The target is a plant basic secretory protein from Agaricomycetes, a class of fungi, and the sequence used here may be just one domain of it.

Target sequence: MNVQNVLLVLRPMPGVAYTTGSRTHKEIHFSVNHIQKSAARAKAEILGVLTHEMVHCFQYNAKGTCPGGLIEGIADWVRLNSGLAPPLWKRGKGNKWDGGYDTTAFFLAWIEEQCGKGTIYQLNAAMNDRPYLESLFQDLTGSSVHELWRLYKLDAASETS

The site combines stretches of helix with two short loops. The binder is a nanobody, numbered sequentially along its chain rather than by an antibody convention. Nothing here has been tested at the bench: all structures and effects on binding are computed.

Starting nanobody: EVQLQASGGGLVQAGGSLRLSCAASRSLEDFKILGWYRQAPGKQRELVASINRLDVTNYPDSVKGRFAISRDNAENTVYLQMNSLKPEDTAVYYCNTKDNRLRQFWGQGTQVTVSS

Computed backbone of the complex, before any changes:
Amino acid sequence: MNVQNVLLVLRPMPGVAYTTGSRTHKEIHFSVNHIQKSAARAKAEILGVLTHEMVHCFQYNAKGTCPGGLIEGIADWVRLNSGLAPPLWKRGKGNKWDGGYDTTAFFLAWIEEQCGKGTIYQLNAAMNDRPYLESLFQDLTGSSVHELWRLYKLDAASETS
Amino acid sequence: EVQLQASGGGLVQAGGSLRLSCAASRSLEDFKILGWYRQAPGKQRELVASINRLDVTNYPDSVKGRFAISRDNAENTVYLQMNSLKPEDTAVYYCNTKDNRLRQFWGQGTQVTVSS
């Protein structure tokens, strides 16, 4: 990865934030409107959103073939793992392993806990300049992503929380 | 350093059974994936069984239904039960472990020979 500069642009805009730019010069555009709406949680929300967008600056995308839900899920997994999740994020929700954002992030966190620390880092590293293959989950964990999702959903359902 | 000691190989008639053992010098819980591989003369080493921390097992079609991997964490030992053996199962069998950093550790091989 050859990121040389990351520019943070705070401006009025719809939504929350996005990441753009070239391989070497990245920009994170962050809504000041969202910051205002976050009020009492502003510091935690700013740090959480920036954590998510910084992941997009450096993460690999398997030459554009990585599922979008996995892209967003990895970014939110880093946010979750940093203790920066919003209060309403909830484990076990969603119908697809690659549904993205917090749905996928909690699944990836469960994989780290059950299959070994470092697994998500290894997953990202395997997508450097190589197309996405579903077999990556089998190679890294000994289980297909579909079997992992099935087991995760069973585990999440048994907790009654 | 991890030491893996494979044993239990030998000569067996087609249709017979054999149980391989692999004793590890460390807790099996230190590894994310445990496996058995085999290599026949002139062929590439191939996976024949794996088991992960969730006890999910994986087998290639050539051995599925005939081979079973298991582990005993209390004895730090991985097993391969091989049933309905065929001459094409003749190979040197190796146990393998992968840790959380995907470093692989290999045992010494144990020869399995299946006579027709």

At the outset, the nanobody's CDR1 places K32 against target C115, T119, Q122 and L140, and I33 against target T141 and G142. In CDR2, N52, R53, L54 and V56 cover an area that includes target W110, Q114, C115, S143, E147 and L151. CDR3 brings N100 to target G116 and Q122, and L102 to Q122. Each variant is built from, and compared with, the current lead, meaning the best design so far.

The first variant combines K32R in CDR1 with N58H in CDR2 and is predicted to stabilize the complex. The lysine already hydrogen-bonds to target T119, Q122 and the L140 backbone. Arginine keeps these bonds and adds the backbones of target C115 and K117, plausibly because its broad guanidinium group can donate in several directions. H58 rests against target Q138, which asparagine only grazed. The pair cannot be separated here, and both changes enter the current lead.

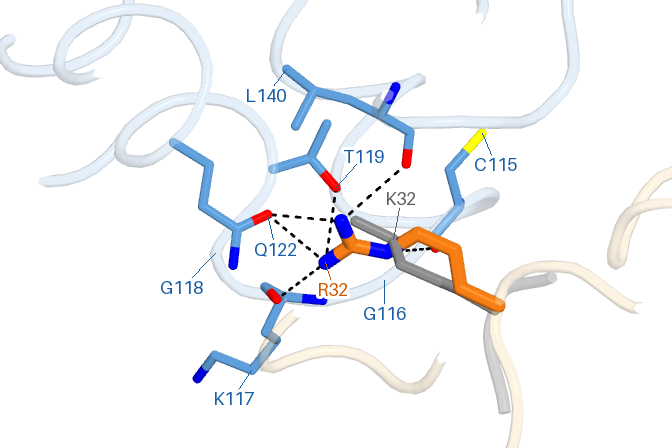
K32R beside target C115, K117, T119, Q122 and L140, with the old side chain gray, the new one orange and target residues blue. In every panel, a dashed line is a polar contact in that particular model; some don't hold up in repeat predictions, and the text doesn't count them.

R32T, I33N and S50R together are predicted to destabilize the complex severely. No reliable binding arrangement emerges. Threonine is probably too short to reproduce the arginine's hydrogen bonds, and asparagine puts a polar group where isoleucine lay against target T141 and G142. Arginine also adds bulk and charge at binder position 50, which had no consistent contact. Any of these could contribute.

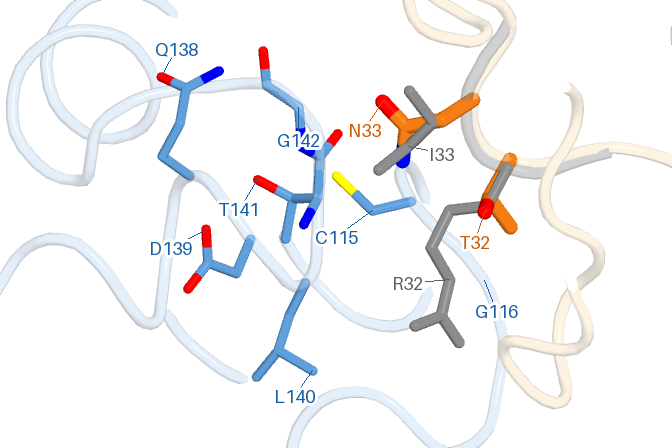
R32T and I33N, laid onto the earlier design's pose, near target C115, L140, T141 and G142.

With L54I, H58S and R101S, the prediction is a more stable complex. S58 hydrogen-bonds to target Q138, where histidine simply made contact. I54 keeps target Q114 but gives up leucine's contacts with W110 and L151, while S101, like the arginine before it, only brushes target Q122. Elsewhere, binder R32 loses its bond to the target C115 backbone, and binder N52 its bond to target S143. The new serine bond may help, but the contacts do not fully explain the gain. All three changes are carried forward.

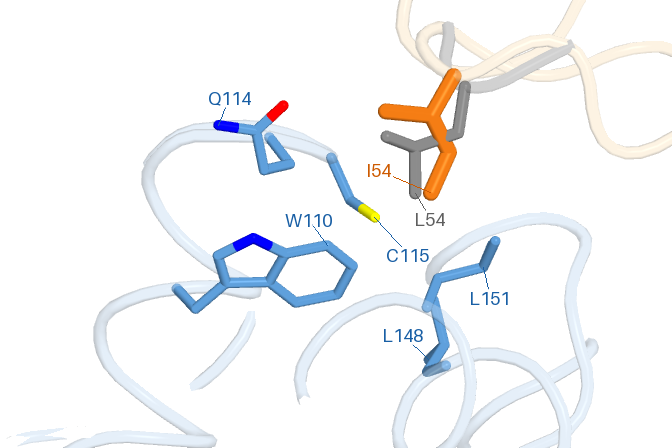
L54I among target W110, Q114, C115, L148 and L151.

I54Q, made alone, is predicted to destabilize the complex sharply. The isoleucine sat against target Q114, close to the nonpolar W110 and L151, and with glutamine the nanobody can no longer be placed with confidence. A likely reason is that this patch suits a hydrocarbon side chain, whereas an amide must shed water and may find no replacement partner.

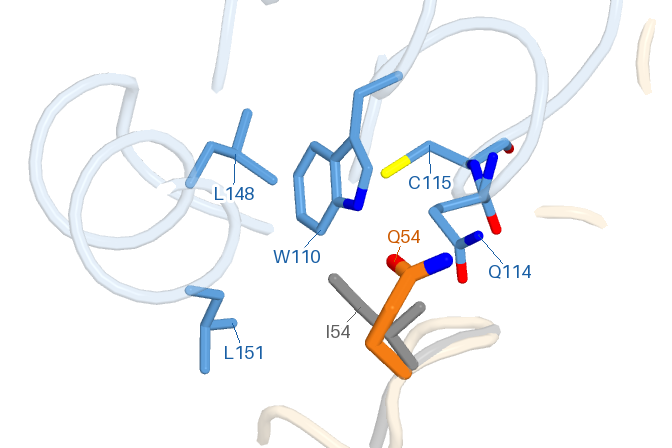
I54Q, superimposed on the earlier design's pose, near target W110, Q114 and L151.

The combination of I33L, N100Y and S101T brings a large predicted destabilization. Each new residue keeps its predecessor's contacts: L33 with target T141 and G142, Y100 with G116 and Q122, and T101 faintly with Q122. The differences lie elsewhere. Binder R32 loses the target K117 and L140 backbones while regaining that of C115, and binder N52 recovers target S143. Altered shapes nearby may have displaced the arginine, though no single change can be blamed.

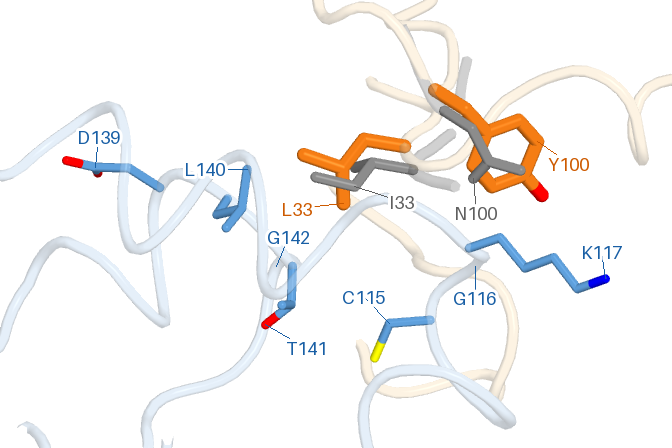
I33L and N100Y with target G116, K117, T141 and G142.

Pairing R53G with S58R is predicted to destabilize the complex greatly. The resulting structure is too uncertain to interpret. In the current lead, R53 only skims target E113 through G116, but glycine may loosen CDR2. At binder position 58, a long, charged side chain replaces the small hydroxyl bonded to target Q138 and may not fit there.

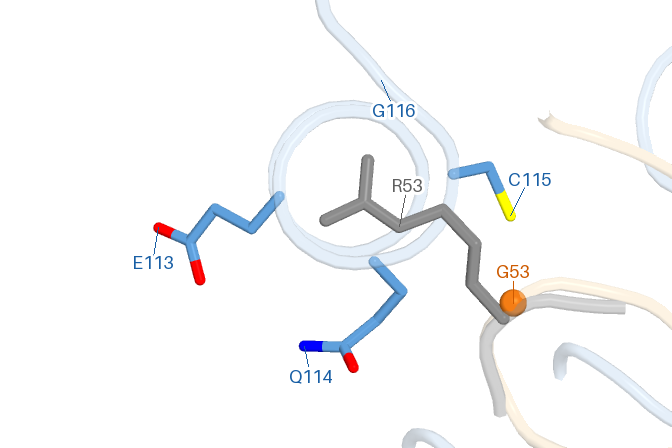
R53G beside target E113, Q114, C115 and G116.

On its own, R32Q is strongly destabilizing in the prediction. Glutamine hydrogen-bonds to target T119 and the C115 backbone, but loses Q122 and the K117 and L140 backbones. Binder N100 also trades its bond to target Q122 for one to the K117 backbone, and new contacts from binder N52 and R53 do not compensate. A shorter, neutral side chain seems unable to bridge the partners that arginine reaches.

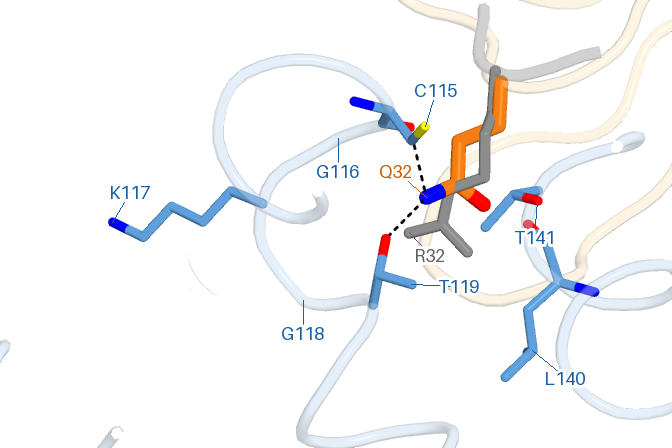
R32Q among target C115, K117, T119, L140 and T141.

Restoring lysine with R32K is predicted to destabilize the complex, though less drastically than glutamine. K32 retains the hydrogen bonds to target T119, Q122 and the L140 backbone, but lacks the bond to the K117 backbone and the close packing against T119. Since both residues are positively charged, arginine's advantage probably lies in its reach and spread of donors. This isolated reversal also supports a role for K32R in the first variant's gain.

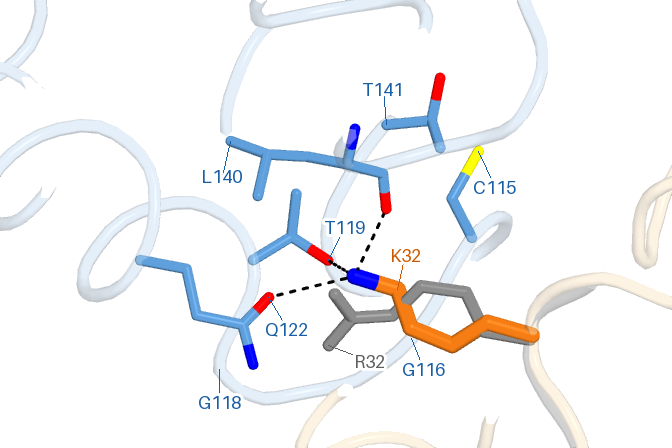
R32K with target C115, T119, Q122 and L140.

The next variant carries R53Q, I54L and N100L, and is predicted to destabilize the complex substantially. L54 recovers target W110 and L151, Q53 remains at the margin of the site, and L100 keeps the contacts with target G116 and Q122. Binder R32 loses the target K117 backbone while gaining the C115 backbone and contact with T141. The contacts offer no clear cause, and show that touching more of the target need not improve a design.

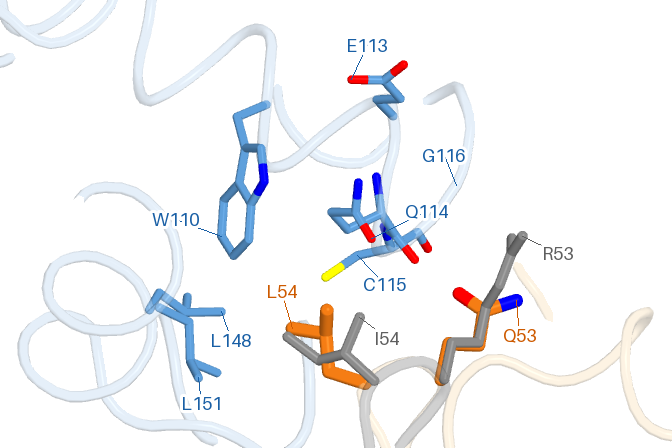
I54L and R53Q near target W110, Q114, C115, G116 and L151.

The single change N100D is predicted to stabilize the complex. Like asparagine, aspartate lies against target G116 and hydrogen-bonds through its backbone to target Q122. What is new is a bond from binder R53 to the target C115 backbone. Aspartate adds negative charge with little change in shape, which may suit the nearby target K117 or help organize the binder's arginines, although no salt bridge to the target appears. D100 joins the current lead.

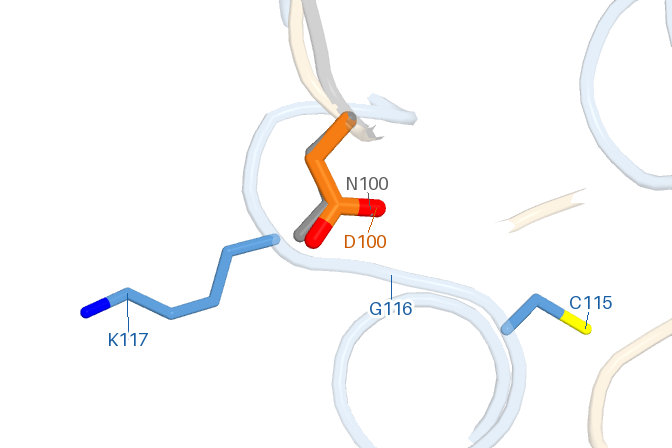
N100D beside target C115, G116 and K117.

A steep predicted destabilization follows from N52Q with L102N. The nanobody has no well-defined placement. N52 had hydrogen-bonded to the target T141 backbone, and glutamine's extra methylene may overshoot that partner. L102 had rested against target Q122 and L140, a contact that the polar asparagine may fill poorly.

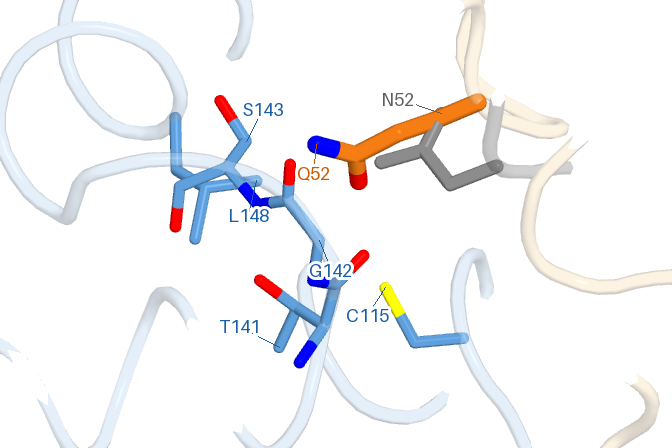
N52Q near target T141, G142 and S143.

I33L, V56F and L102V, taken together, are predicted to destabilize the complex heavily. Again no dependable structure is obtained. All three remain hydrophobic but alter shape: the branch point moves beside target T141 and G142, a ring replaces valine against S143 and E147, and the side chain facing Q122 and L140 shortens. Keeping nonpolar character is apparently not enough.

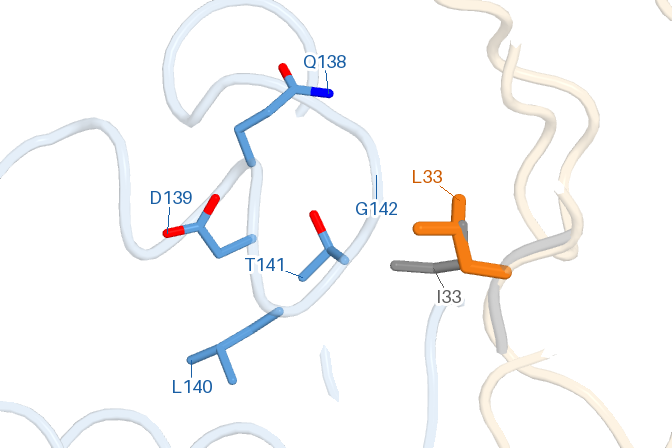
I33L, overlaid on the earlier design's pose, near target L140, T141 and G142.

For R32Y, I33F and N52K, the predicted outcome is a far less stable complex. Its geometry is left unresolved. Tyrosine cannot offer arginine's array of donors, phenylalanine may crowd target T141 and G142, and lysine is much longer than the asparagine that bonded to the T141 backbone. Their separate effects are unknown.

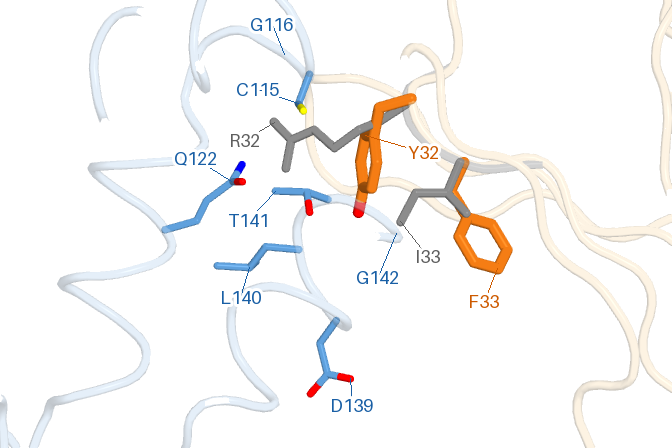
R32Y and I33F, placed on the earlier design's pose, with target C115, Q122, L140, T141 and G142.

Combining D100N with L102G is predicted to destabilize the complex by a wide margin. N100 keeps its backbone bond to target Q122 but leaves G116, while G102 loses target L140 and hardly reaches Q122. Binder R32 and R53 lose their bonds to the target L140 and C115 backbones, respectively. The drop exceeds what N100D had gained, suggesting that removing the leucine side chain carries its own cost.

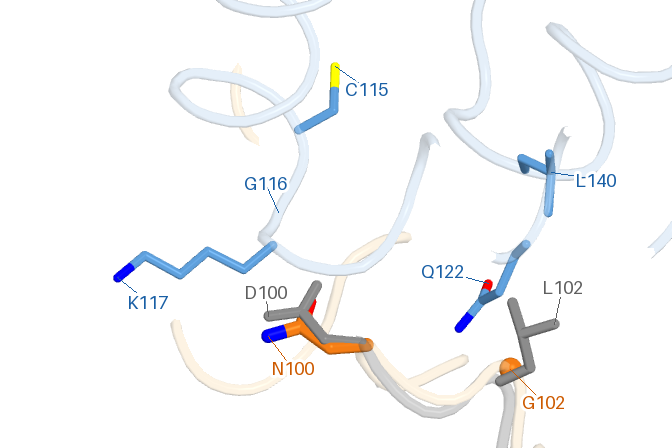
D100N and L102G near target G116, K117, Q122 and L140.

S101K leaves the predicted stability of the complex essentially unchanged. Lysine, like serine, makes only glancing contact with target Q122, so this position probably has room for different sizes and charges. The current lead keeps serine.

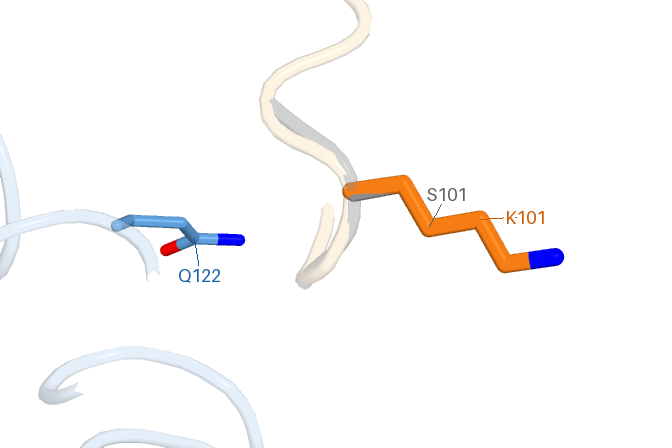
S101K beside target Q122.

The set N52D, S101R and L102V is predicted to destabilize the complex profoundly. No trustworthy pose is found. Aspartate lacks the amide donor with which N52 may engage the target T141 backbone, and valine has less reach toward target Q122 and L140. Arginine seems a less likely cause, since it occupied binder position 101 in the starting design.

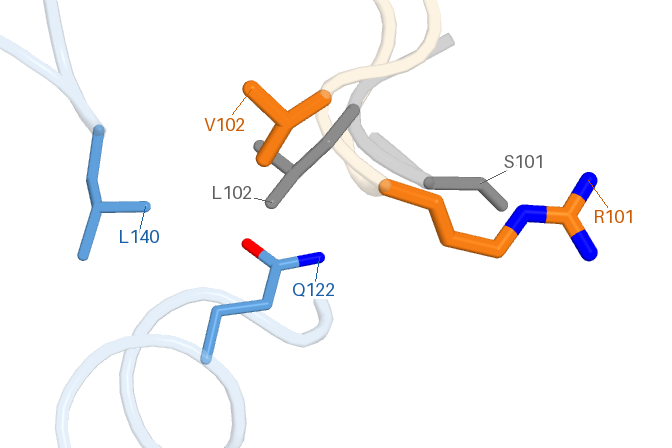
L102V and S101R, laid onto the earlier design's pose, near target Q122 and L140.

Introducing I33L with L102Y also gives a major predicted destabilization. The way the partners meet becomes uncertain. Tyrosine may be too large for leucine's place against target Q122 and L140, and L33 may fit differently against target T141 and G142. Every variant containing I33L fares badly, but none tests it alone.

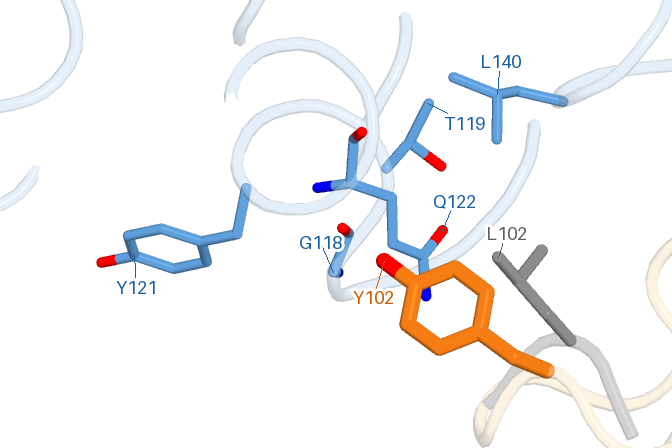
L102Y, superimposed on the earlier design's pose, near target T119, Y121, Q122 and L140.

The best design overall is the current lead established by N100D. It differs from the start by K32R, L54I, N58S, N100D and R101S, and is predicted to form a far more stable complex, with a confidently modelled interface.

Final nanobody: EVQLQASGGGLVQAGGSLRLSCAASRSLEDFRILGWYRQAPGKQRELVASINRIDVTSYPDSVKGRFAISRDNAENTVYLQMNSLKPEDTAVYYCNTKDDSLRQFWGQGTQVTVSS

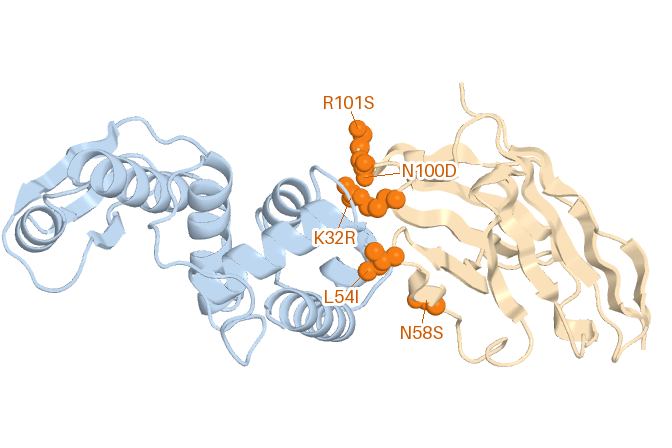
The whole final complex, with the target pale blue, the binder pale orange and side chains that differ from the start as orange spheres.

Against this target, the predictions favor a binder that combines hydrogen bonds to exposed backbone with closely fitted aliphatic side chains. The clearest preferences, supported by single changes, are arginine at 32 to bridge target K117, T119, Q122 and L140, a nonpolar residue such as isoleucine at 54 against target Q114, and aspartate at 100 beside target G116. Lysine or glutamine at 32 and glutamine at 54 are best avoided, while position 101 accepts serine or lysine.

The remaining preferences are less certain, because they rest on combined changes or on the structure alone. Binder N52, R53 and K98 bond to the backbones of target T141, C115 and D139, respectively, and S58 bonds to target Q138. Binder I33, V56 and L102 supply nonpolar contact, and the predictions favor keeping their shapes over introducing aromatic rings, polar groups or shorter side chains.